Mutational steps in an antibody Fv designed against a glutaredoxin-like protein

The target was a bacterial glutaredoxin-like protein with the sequence: MAELTLYKFDTCPFCRKVMAYIDEAWPKDKPIAYRDVRREADAYDELLRIGGMTQVPCLVIDGVPLYESDDIVAWLAAHKDE

The starting Fv (heavy chain H:, light chain L:, each numbered sequentially) was: VH: EVQLVESGGGLVQPGGSLRLSCAASGFNLRNQEIHWVRQAPGKGLEWVAYIYGLGGDISYADSVKGRFTISADTSKNTAYLQMNSLRAEDTAVYYCARKEKPDNPDYTFAYWGQGTLVTVSS VL: DIQMTQSPSSLSASVGDRVTITCRASQSVSVRVAWYQQKPGKAPKLLIYSTAILQSGVPSRFSGSRSGTDFTLTISSLQPEDFATYYCQQDFVLPLTFGQGTKVEIK

Backbone model:
């Protein structure tokens, strides 16, 4: 099972799209860790280190960053049954 | 092209009121945080307030809390700063400012208006 | 609130000089410091954010670094267009706070 971490902040509209998809359609028994880059100083530092930029939402899949909310939703949709 | 244009500055007596406008073009105000930053003549920069989109998150500096109200009208793509109970120390150039992208978690400002001068004097 | 203390308040320099401006935060701000340039009668211009990331269109002679709560803006070879006032800003927590500014003048 892939290790999934979503980097986000609450007022980001693209983050809200991804989080809404997860709430509506992602299996509740498959954990996604949420990291808030505005509230958690270490989350901001981690995102900058992993991706080289501060763009959110960012889904980190086994340590590999995936950007763009539509691509993130597509990846989640394709992997929800695995 | 992203542009921000402030207006509504002027001379006002202590205790008076002014409403500043920040007219936005080249982007949809609904999707952005708009900040007000002021600069007293010959002095440094002071953050004043921000609003996110259509009445979302709002925050004020302690120096203006209870006297200033930030708002936005997305049909006019314009943010406002209603300033009441003005004091001499509110004299400044007022800038509205925006971060580069809505998906940037930073509170750093890539876009600024030209500023509008507010003078509070008897 | 987090205070940002800049030094020096002013300096004089010649074209080609290496210029260093420092900014100290009163408490930890992680890497969350930005630098702005401001010329008289103009709005500030963002140079650097997150300590060391150059804003698009900013020349590579500008750089930023951090040691704990001390942050540094460096101009490696000062150009005529670099004579301005520089401000640091923390964006770690609200309220956002700026340093008092450093005026860089022609010697």
């Amino acid at each position: 099972m892939a290790e999934l971490t979503l980097y986000k902040f609450d007022t980001c509209p693209f983050c809200r799209k991804v989080m809404a998809y997860i709430d509506e359609a992602w299996p509740k028994d498959k954990p996604i860790a949420y990291r808030d880059v505005r509230r958690e100083a270490d989350a901001y530092d981690e995102l900058l280190r992993i991706g080289g930029m501060t763009q959110v939402p960012c889904l980190v899949i086994d340590g590999v960053p995936l950007y763009e909310s539509d691509d993130i939703v597509a990846w989640l949709a394709a992997h929800k049954d695995e | 092209e992203v542009q921000l244009v402030e207006s509504g500055g002027g001379l006002v007596q202590p205790g008076g009121s002014l409403r500043l406008s920040c007219a936005a073009s080249g982007f949809n105000l609904r999707n952005q945080e708009i900040h007000w930053v002021r600069q007293a003549p010959g002095k440094g920069l002071e953050w004043v307030a921000y609003i996110y989109g259509l009445g979302g998150d709002i925050s004020y500096a302690d120096s203006v809390k209870g006297r200033f109200t930030i708002s936005a009208d997305t049909s006019k793509n314009t943010a406002y700063l209603q300033m009441n109970s003005l004091r001499a120390e509110d004299t400044a150039v007022y800038y509205c400012a925006r971060k580069e992208k809505p998906d940037n978690p930073d509170y750093t400002f890539a876009y600024w208006g030209q500023g509008t001068l507010v003078t509070v004097s008897s | 609130d987090i205070q940002m203390t800049q030094s020096p308040s002013s300096l004089s320099a010649s074209v080609g000089d290496r210029v260093t401006i420092t900014c100290r935060a009163s408490q930890s701000v992680s890497v969350r410091v930005a630098w702005y340039q401001q010329k008289p009668g103009k709005a500030p211009k963002l140079l650097i954010y997150s300590t060391a990331i150059l804003q698009s269109g900013v020349p590579s002679r500008f750089s930023g670094s951090r040691s704990g709560t001390d942050f540094t803006l460096t101009i490696s070879s000062l150009q005529p267009e670099d004579f301005a006032t520089y401000y640091c800003q923390q964006d770690f927590v609200l309220p956002l706070t700026f340093g008092q500014g450093t005026k860089v003048e022609i010697k």

All structures and binding outcomes described here were predicted by computation, and none was measured.

1. The first step combined H:N104I and L:R32D. H:Asn104 had grazed target Phe9, Arg38 and Thr54, and L:Arg32 had packed against target Tyr44. In the prediction, the variant seemed to bind less strongly than the starting design, which remained the reference. No reliable binding pose emerged, so the loss could not be traced to a particular contact or to either mutation.

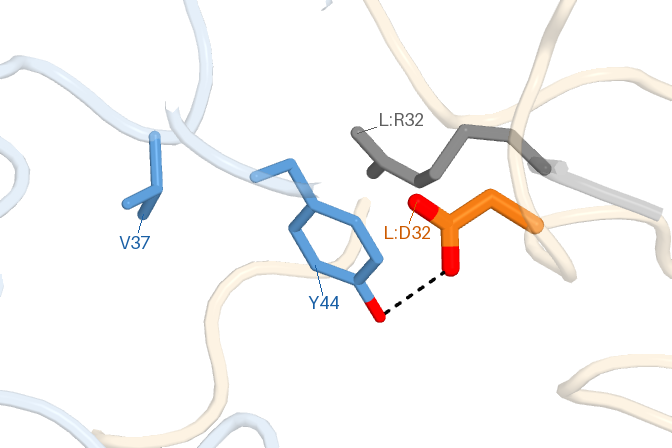
L:R32D is shown with target Val37 and Tyr44, with the old side chain in gray, the new one in orange and target residues in blue. The close-ups each come from a single predicted structure, whose polar contacts are dashed; a bond that most other predictions lack is treated as absent in the text.

2. L:I53L and L:F92Q replaced an isoleucine that brushed target Leu48 and a phenylalanine that rested on target Ala41. Their predicted effect on binding was essentially nil, and the reference was kept. L:Leu53 still brushed Leu48, while L:Gln92 only just reached target Arg38 and Ala41. The aromatic packing on Ala41 may therefore have contributed little.

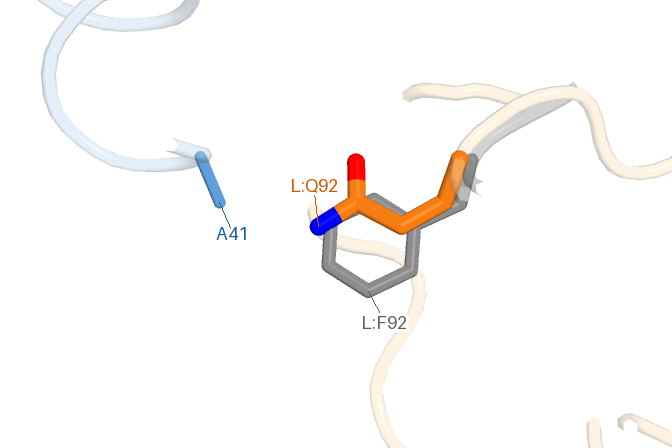
L:F92Q is shown beside target Ala41.

3. H:Y52L and H:D103N were made together. H:Tyr52 had packed against target Thr11 and hydrogen-bonded to its backbone; H:Asp103 had lain against target Phe14 and shared a backbone-to-backbone hydrogen bond with target Val56. According to the prediction, the pair made the Fv better at holding the target, and the variant became the reference. H:Leu52 kept the Thr11 packing, H:Asn103 kept both contacts and added another hydrogen bond to the Val56 backbone, and H:Asn31 gained packing on target Pro13. An amide can donate a hydrogen bond where a carboxylate cannot, which may have helped, although neither mutation was tested alone.

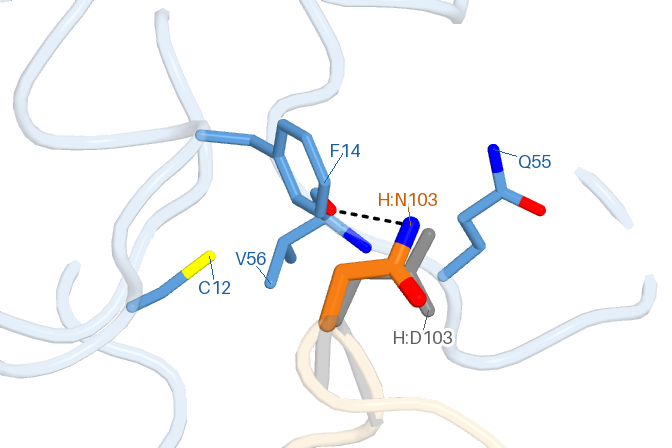
H:D103N is shown with target Cys12, Phe14, Gln55 and Val56.

4. This step paired H:P105A with H:D106S. H:Pro105 had sat among target Phe9, Val37, Tyr44 and Thr54, its backbone hydrogen-bonded to target Arg38, while H:Asp106 had packed against and hydrogen-bonded to Tyr44. The modelled variant appeared to bind about as strongly as the reference and was not adopted. H:Ala105 traded Thr54 packing for a backbone-to-backbone hydrogen bond, and H:Ser106 merely grazed Arg38 and Tyr44. New hydrogen bonds joined H:Asn104 to Thr54 and L:Arg32 to the Val37 backbone, but H:Asn103 lost its extra bond to target Val56. Gains and losses plausibly cancelled.

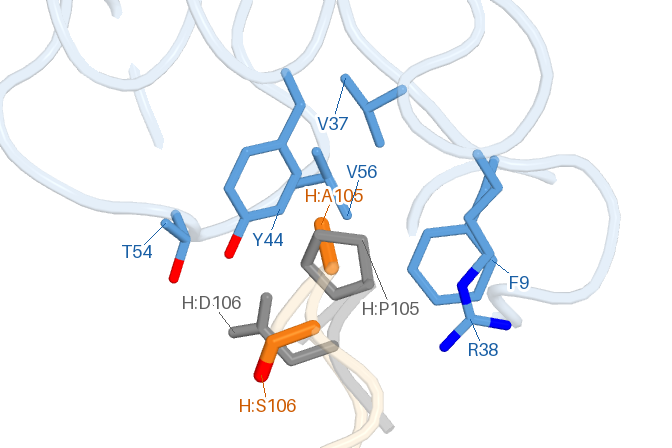
H:P105A and H:D106S are shown with target Phe9, Val37, Arg38, Tyr44, Thr54 and Val56.

5. H:D106R and H:Y107R replaced the aspartate that engaged target Tyr44 and a tyrosine that lay against target Arg38. Their computed effect was to reduce binding, so the reference stood. H:Arg106 hydrogen-bonded to target Thr54 instead of Tyr44, and H:Arg107 placed a positive charge near Arg38. Also lost were the extra bond from H:Asn103 to target Val56 and a bond from L:Ser30 to target Asp45. Two adjacent arginines may have brought too much charge and bulk to this part of the target.

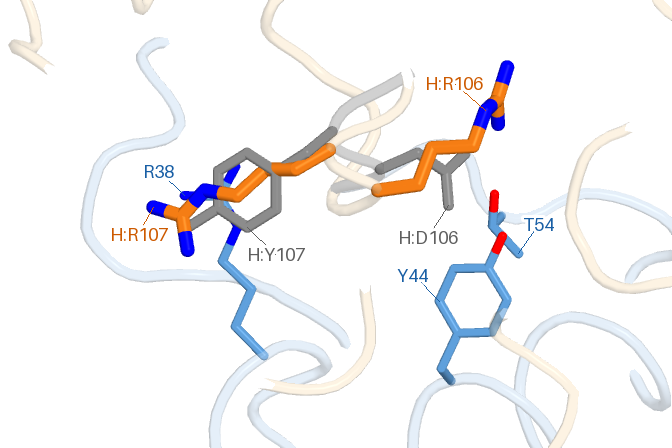
H:D106R and H:Y107R are shown with target Arg38, Tyr44 and Thr54.

6. L:S30W and L:R32H altered a serine hydrogen-bonded to target Asp45 and the arginine lying on target Tyr44. According to the prediction, they made the Fv worse at holding the target, and both were dropped. The variant could not be placed on the target with confidence. Tryptophan may have been too large for a site beside Asp45, but its effect was inseparable from that of the histidine.

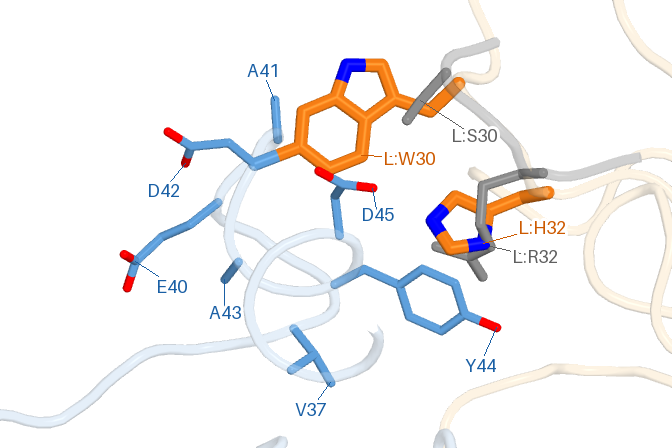
L:S30W and L:R32H are shown with target Val37 and the stretch from Glu40 to Asp45.

7. L:R32S and L:S50I changed two partners of target Tyr44, the arginine that packed against it and the serine that hydrogen-bonded to it. The variant seemed, by prediction, to bind less strongly than the reference, which was retained. Its pose was uncertain. Serine offers little packing surface and the isoleucine side chain cannot hydrogen-bond, so Tyr44 may have lost support from both positions.

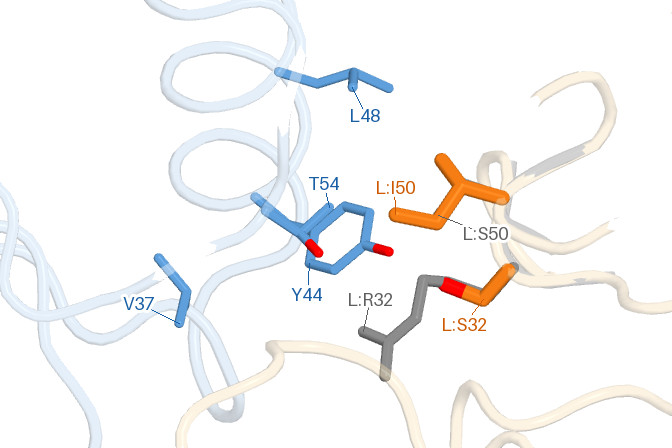
L:R32S and L:S50I are shown with target Val37, Tyr44, Leu48 and Thr54, with the variant overlaid on the reference pose.

8. L:S50L and L:I53L replaced the serine bonded to target Tyr44 and the isoleucine at the edge of target Leu48. The predicted effect was weaker binding, leaving the reference unchanged. Again no dependable pose was obtained. L:I53L had been tolerated within the pair in step 2, and both variants with a hydrophobic residue at L:50 fared worse, which suggested, without proving, a need for the small hydroxyl side chain.

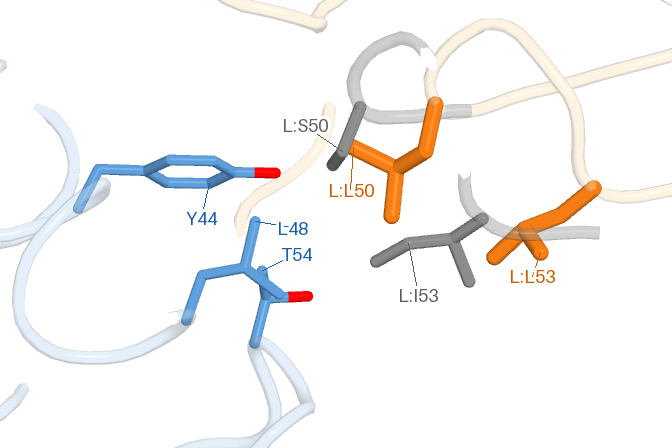
L:S50L and L:I53L are shown with target Tyr44, Leu48 and Thr54.

9. H:P105A was now combined with H:Y107R. The proline had contacted target Phe9, Val37, Arg38, Tyr44 and Thr54, and the tyrosine had rested on Arg38. According to the prediction, this pair made the Fv better at holding the target, and it was carried forward. H:Ala105 lost the Phe9 packing but kept the other contacts and added a backbone-to-backbone hydrogen bond with Thr54, plausibly because alanine has the backbone NH that proline lacks. H:Arg107 packed against Arg38 despite their like charges, and H:Asp106 shifted from Tyr44 to Thr54. Unlike steps 4 and 5, this step preserved H:Asp106, whose negative charge may have helped accommodate the arginine.

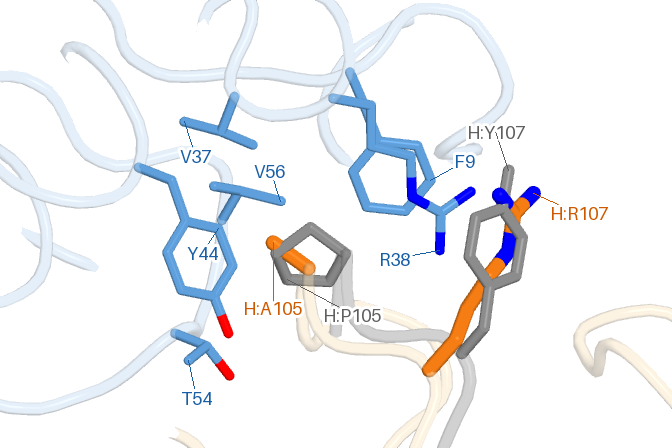
H:P105A and H:Y107R are shown with target Phe9, Val37, Arg38, Tyr44, Thr54 and Val56.

10. H:L54D and L:R32Q changed a leucine without a consistent target contact and the arginine on target Tyr44. The modelled variant seemed to bind more strongly than the reference and replaced it. H:Asp54 grazed target Arg16, while L:Gln32 preserved the Tyr44 packing. H:Asp106 regained packing on Tyr44, and L:Val31 met target Asp45 as L:Ser30 lost its hydrogen bond there. Glutamine may have retained a reach that aspartate, histidine and serine lacked, though the gain could have come from either mutation.

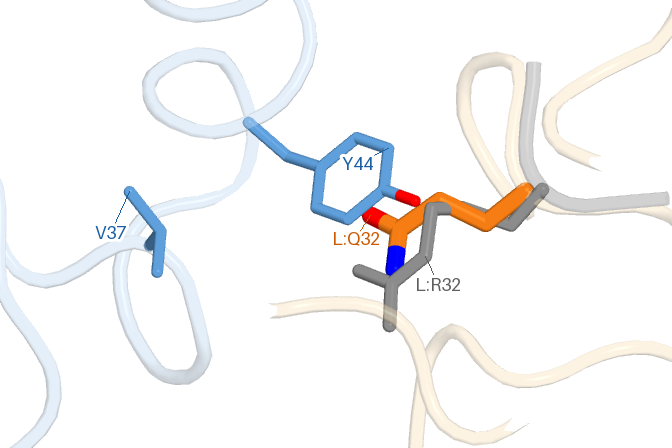
L:R32Q is shown with target Val37 and Tyr44.

11. This step introduced H:D106P, L:V31L and L:Y49Q. H:Asp106 had packed against target Tyr44 and hydrogen-bonded to target Thr54, L:Val31 had contacted target Tyr44 and Asp45, and the framework residue L:Tyr49 had brushed Thr54. The computed effect was a reduction in binding, and none was kept. H:Pro106 packed against Tyr44 and Thr54 without the hydrogen bond, L:Leu31 retained only Asp45, and L:Gln49 remained peripheral. Despite new contacts elsewhere, H:Ala105 lost its packing on target Val37 and Thr54, suggesting a less well seated CDR-H3 loop.

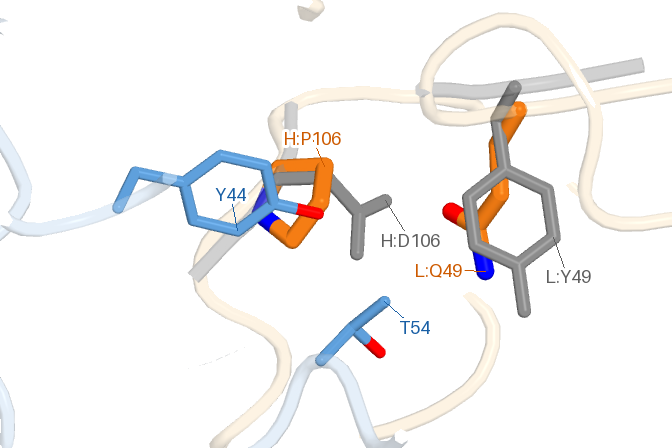
H:D106P and L:Y49Q are shown with target Tyr44 and Thr54.

12. H:P102S, H:N104D and L:D91S were made together. H:Pro102 had packed against target Phe14; H:Asn104 had lightly touched target Phe9, Arg38, Thr54 and Gln55; and L:Asp91 had grazed target Tyr44. According to the prediction, the mutations made the Fv worse at holding the target, and the reference stayed. H:Ser102 only brushed Phe9 and Phe14, H:Asp104 kept the same faint contacts, and L:Ser91 made no consistent contact. H:Asn31 gained packing on target Pro13, but Thr54 lost its packing with H:Ala105 and its hydrogen bond with H:Asp106. A looser fit at Phe14 and Thr54 was a plausible cause.

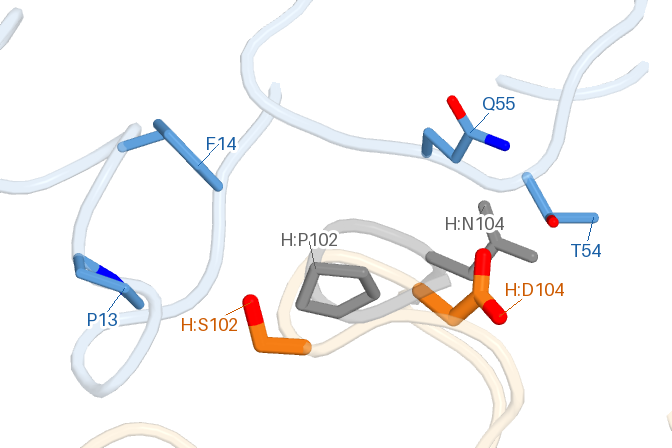
H:N104D and H:P102S are shown with target Pro13, Phe14, Thr54 and Gln55.

13. H:K99Y and L:Y49F replaced a lysine close to the like charge of target Arg38 and the framework tyrosine that brushed target Thr54. In the prediction, the variant seemed to bind far less strongly than the reference, and it was discarded. No trustworthy pose was available to explain the large loss. An aromatic ring may have crowded the space near Arg38, although the hydroxyl removed from L:49 could also have mattered.

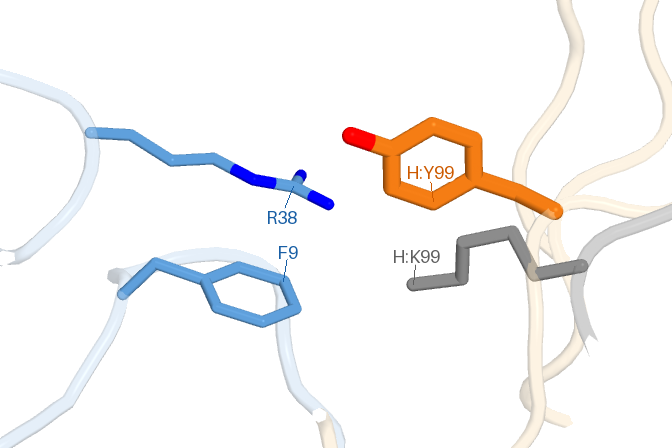
H:K99Y is shown with target Phe9 and Arg38, with the variant overlaid on the reference pose.

14. This step comprised H:D54N, H:N103G and L:S30N. H:Asp54 had grazed target Arg16, H:Asn103 had packed against target Phe14 and Gln55 and bonded twice to the target Val56 backbone, and L:Ser30 had just reached target Ala41 and Asp45. The predicted effect was to improve binding, and all three entered the reference. H:Asn54 brushed target Pro13, and H:Gly103 kept only the backbone-to-backbone bond. L:Asn30 packed against Ala41 and hydrogen-bonded to Asp45. The H:Ala105 backbone gained a further bond to target Thr54, while packing was lost between H:Asp106 and target Tyr44 and between L:Val31 and Asp45. The new hydrogen bonds may have outweighed these losses, and a side chain at H:103 appeared dispensable.

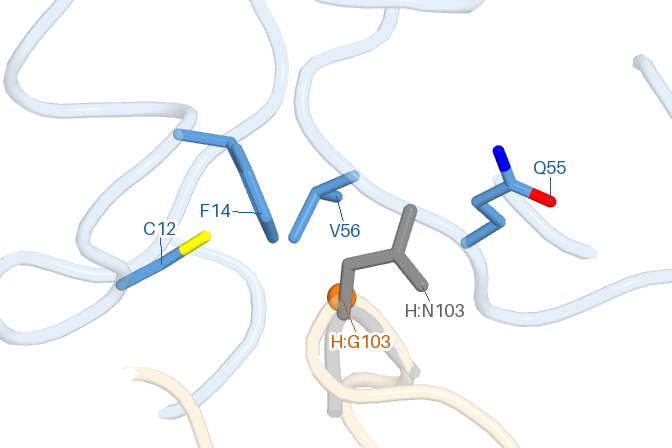
H:N103G is shown with target Cys12, Phe14, Gln55 and Val56.

15. H:G55A and H:K99Q changed a glycine with no persistent target contact and the lysine near target Arg38. According to the prediction, they made the Fv better at holding the target, and both were retained. H:Ala55 likewise made no lasting contact, H:Gln99 lightly touched Arg38, and the H:Asn104 backbone gained a hydrogen bond to Arg38. Glutamine may have relieved charge repulsion without the bulk of tyrosine, though a contribution from H:Ala55 was not excluded.

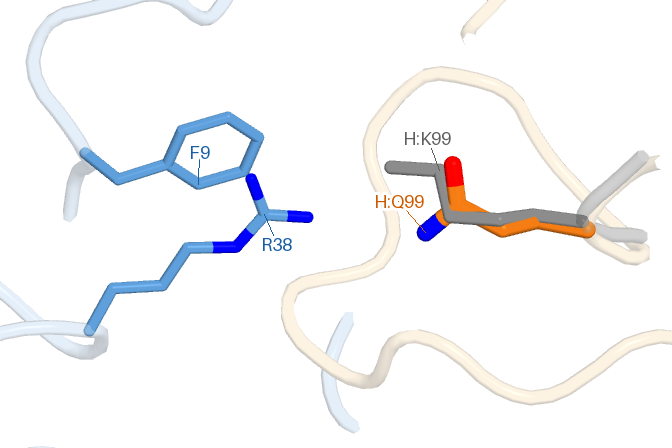
H:K99Q is shown with target Phe9 and Arg38.

The step 15 variant was the best design overall, with a confidently modelled interface and far better predicted binding than the start. It carried H:Y52L, H:L54N, H:G55A, H:K99Q, H:D103G, H:P105A, H:Y107R, L:S30N and L:R32Q.

Its sequence was: VH: EVQLVESGGGLVQPGGSLRLSCAASGFNLRNQEIHWVRQAPGKGLEWVAYILGNAGDISYADSVKGRFTISADTSKNTAYLQMNSLRAEDTAVYYCARQEKPGNADRTFAYWGQGTLVTVSS VL: DIQMTQSPSSLSASVGDRVTITCRASQSVNVQVAWYQQKPGKAPKLLIYSTAILQSGVPSRFSGSRSGTDFTLTISSLQPEDFATYYCQQDFVLPLTFGQGTKVEIK

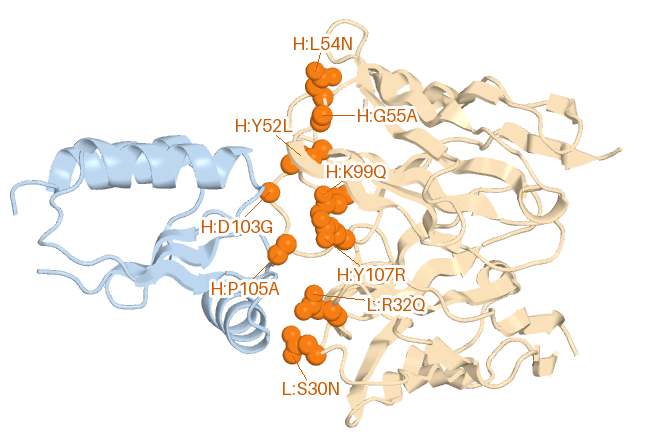
The whole final complex is shown with the target in pale blue, the Fv in pale orange and side chains that differ from the start as orange spheres.

The predictions favored a CDR-H3 that engaged the target through its backbone: H:Gly103 bonded to target Val56, H:Asn104 to target Arg38, and H:Ala105 to target Arg38 and Thr54. A small side chain at H:105 sufficed to pack among target Val37, Tyr44 and Thr54. On either side, the favored designs kept H:Pro102 against target Phe14 and H:Asp106 against Thr54. Around Arg38, they combined a salt bridge from H:Glu33 with a neutral, flexible residue at H:99, while tolerating H:Arg107. H:Asn31, H:Leu52 and H:Asp57 together covered target Thr11, Pro13 and Phe14.

Along the target helix bearing Ala41, Tyr44 and Asp45, the predictions favored amides at L:30 and L:32, a compact valine at L:31 and a serine hydroxyl at L:50. They disfavored variants with large aromatics at H:99 or L:30, hydrophobic residues at L:50, aspartate, histidine or serine at L:32, replacements of H:Pro102 or H:Asn104, and arginine or proline at H:106. Because every step changed several residues, these preferences for individual positions remained inferences.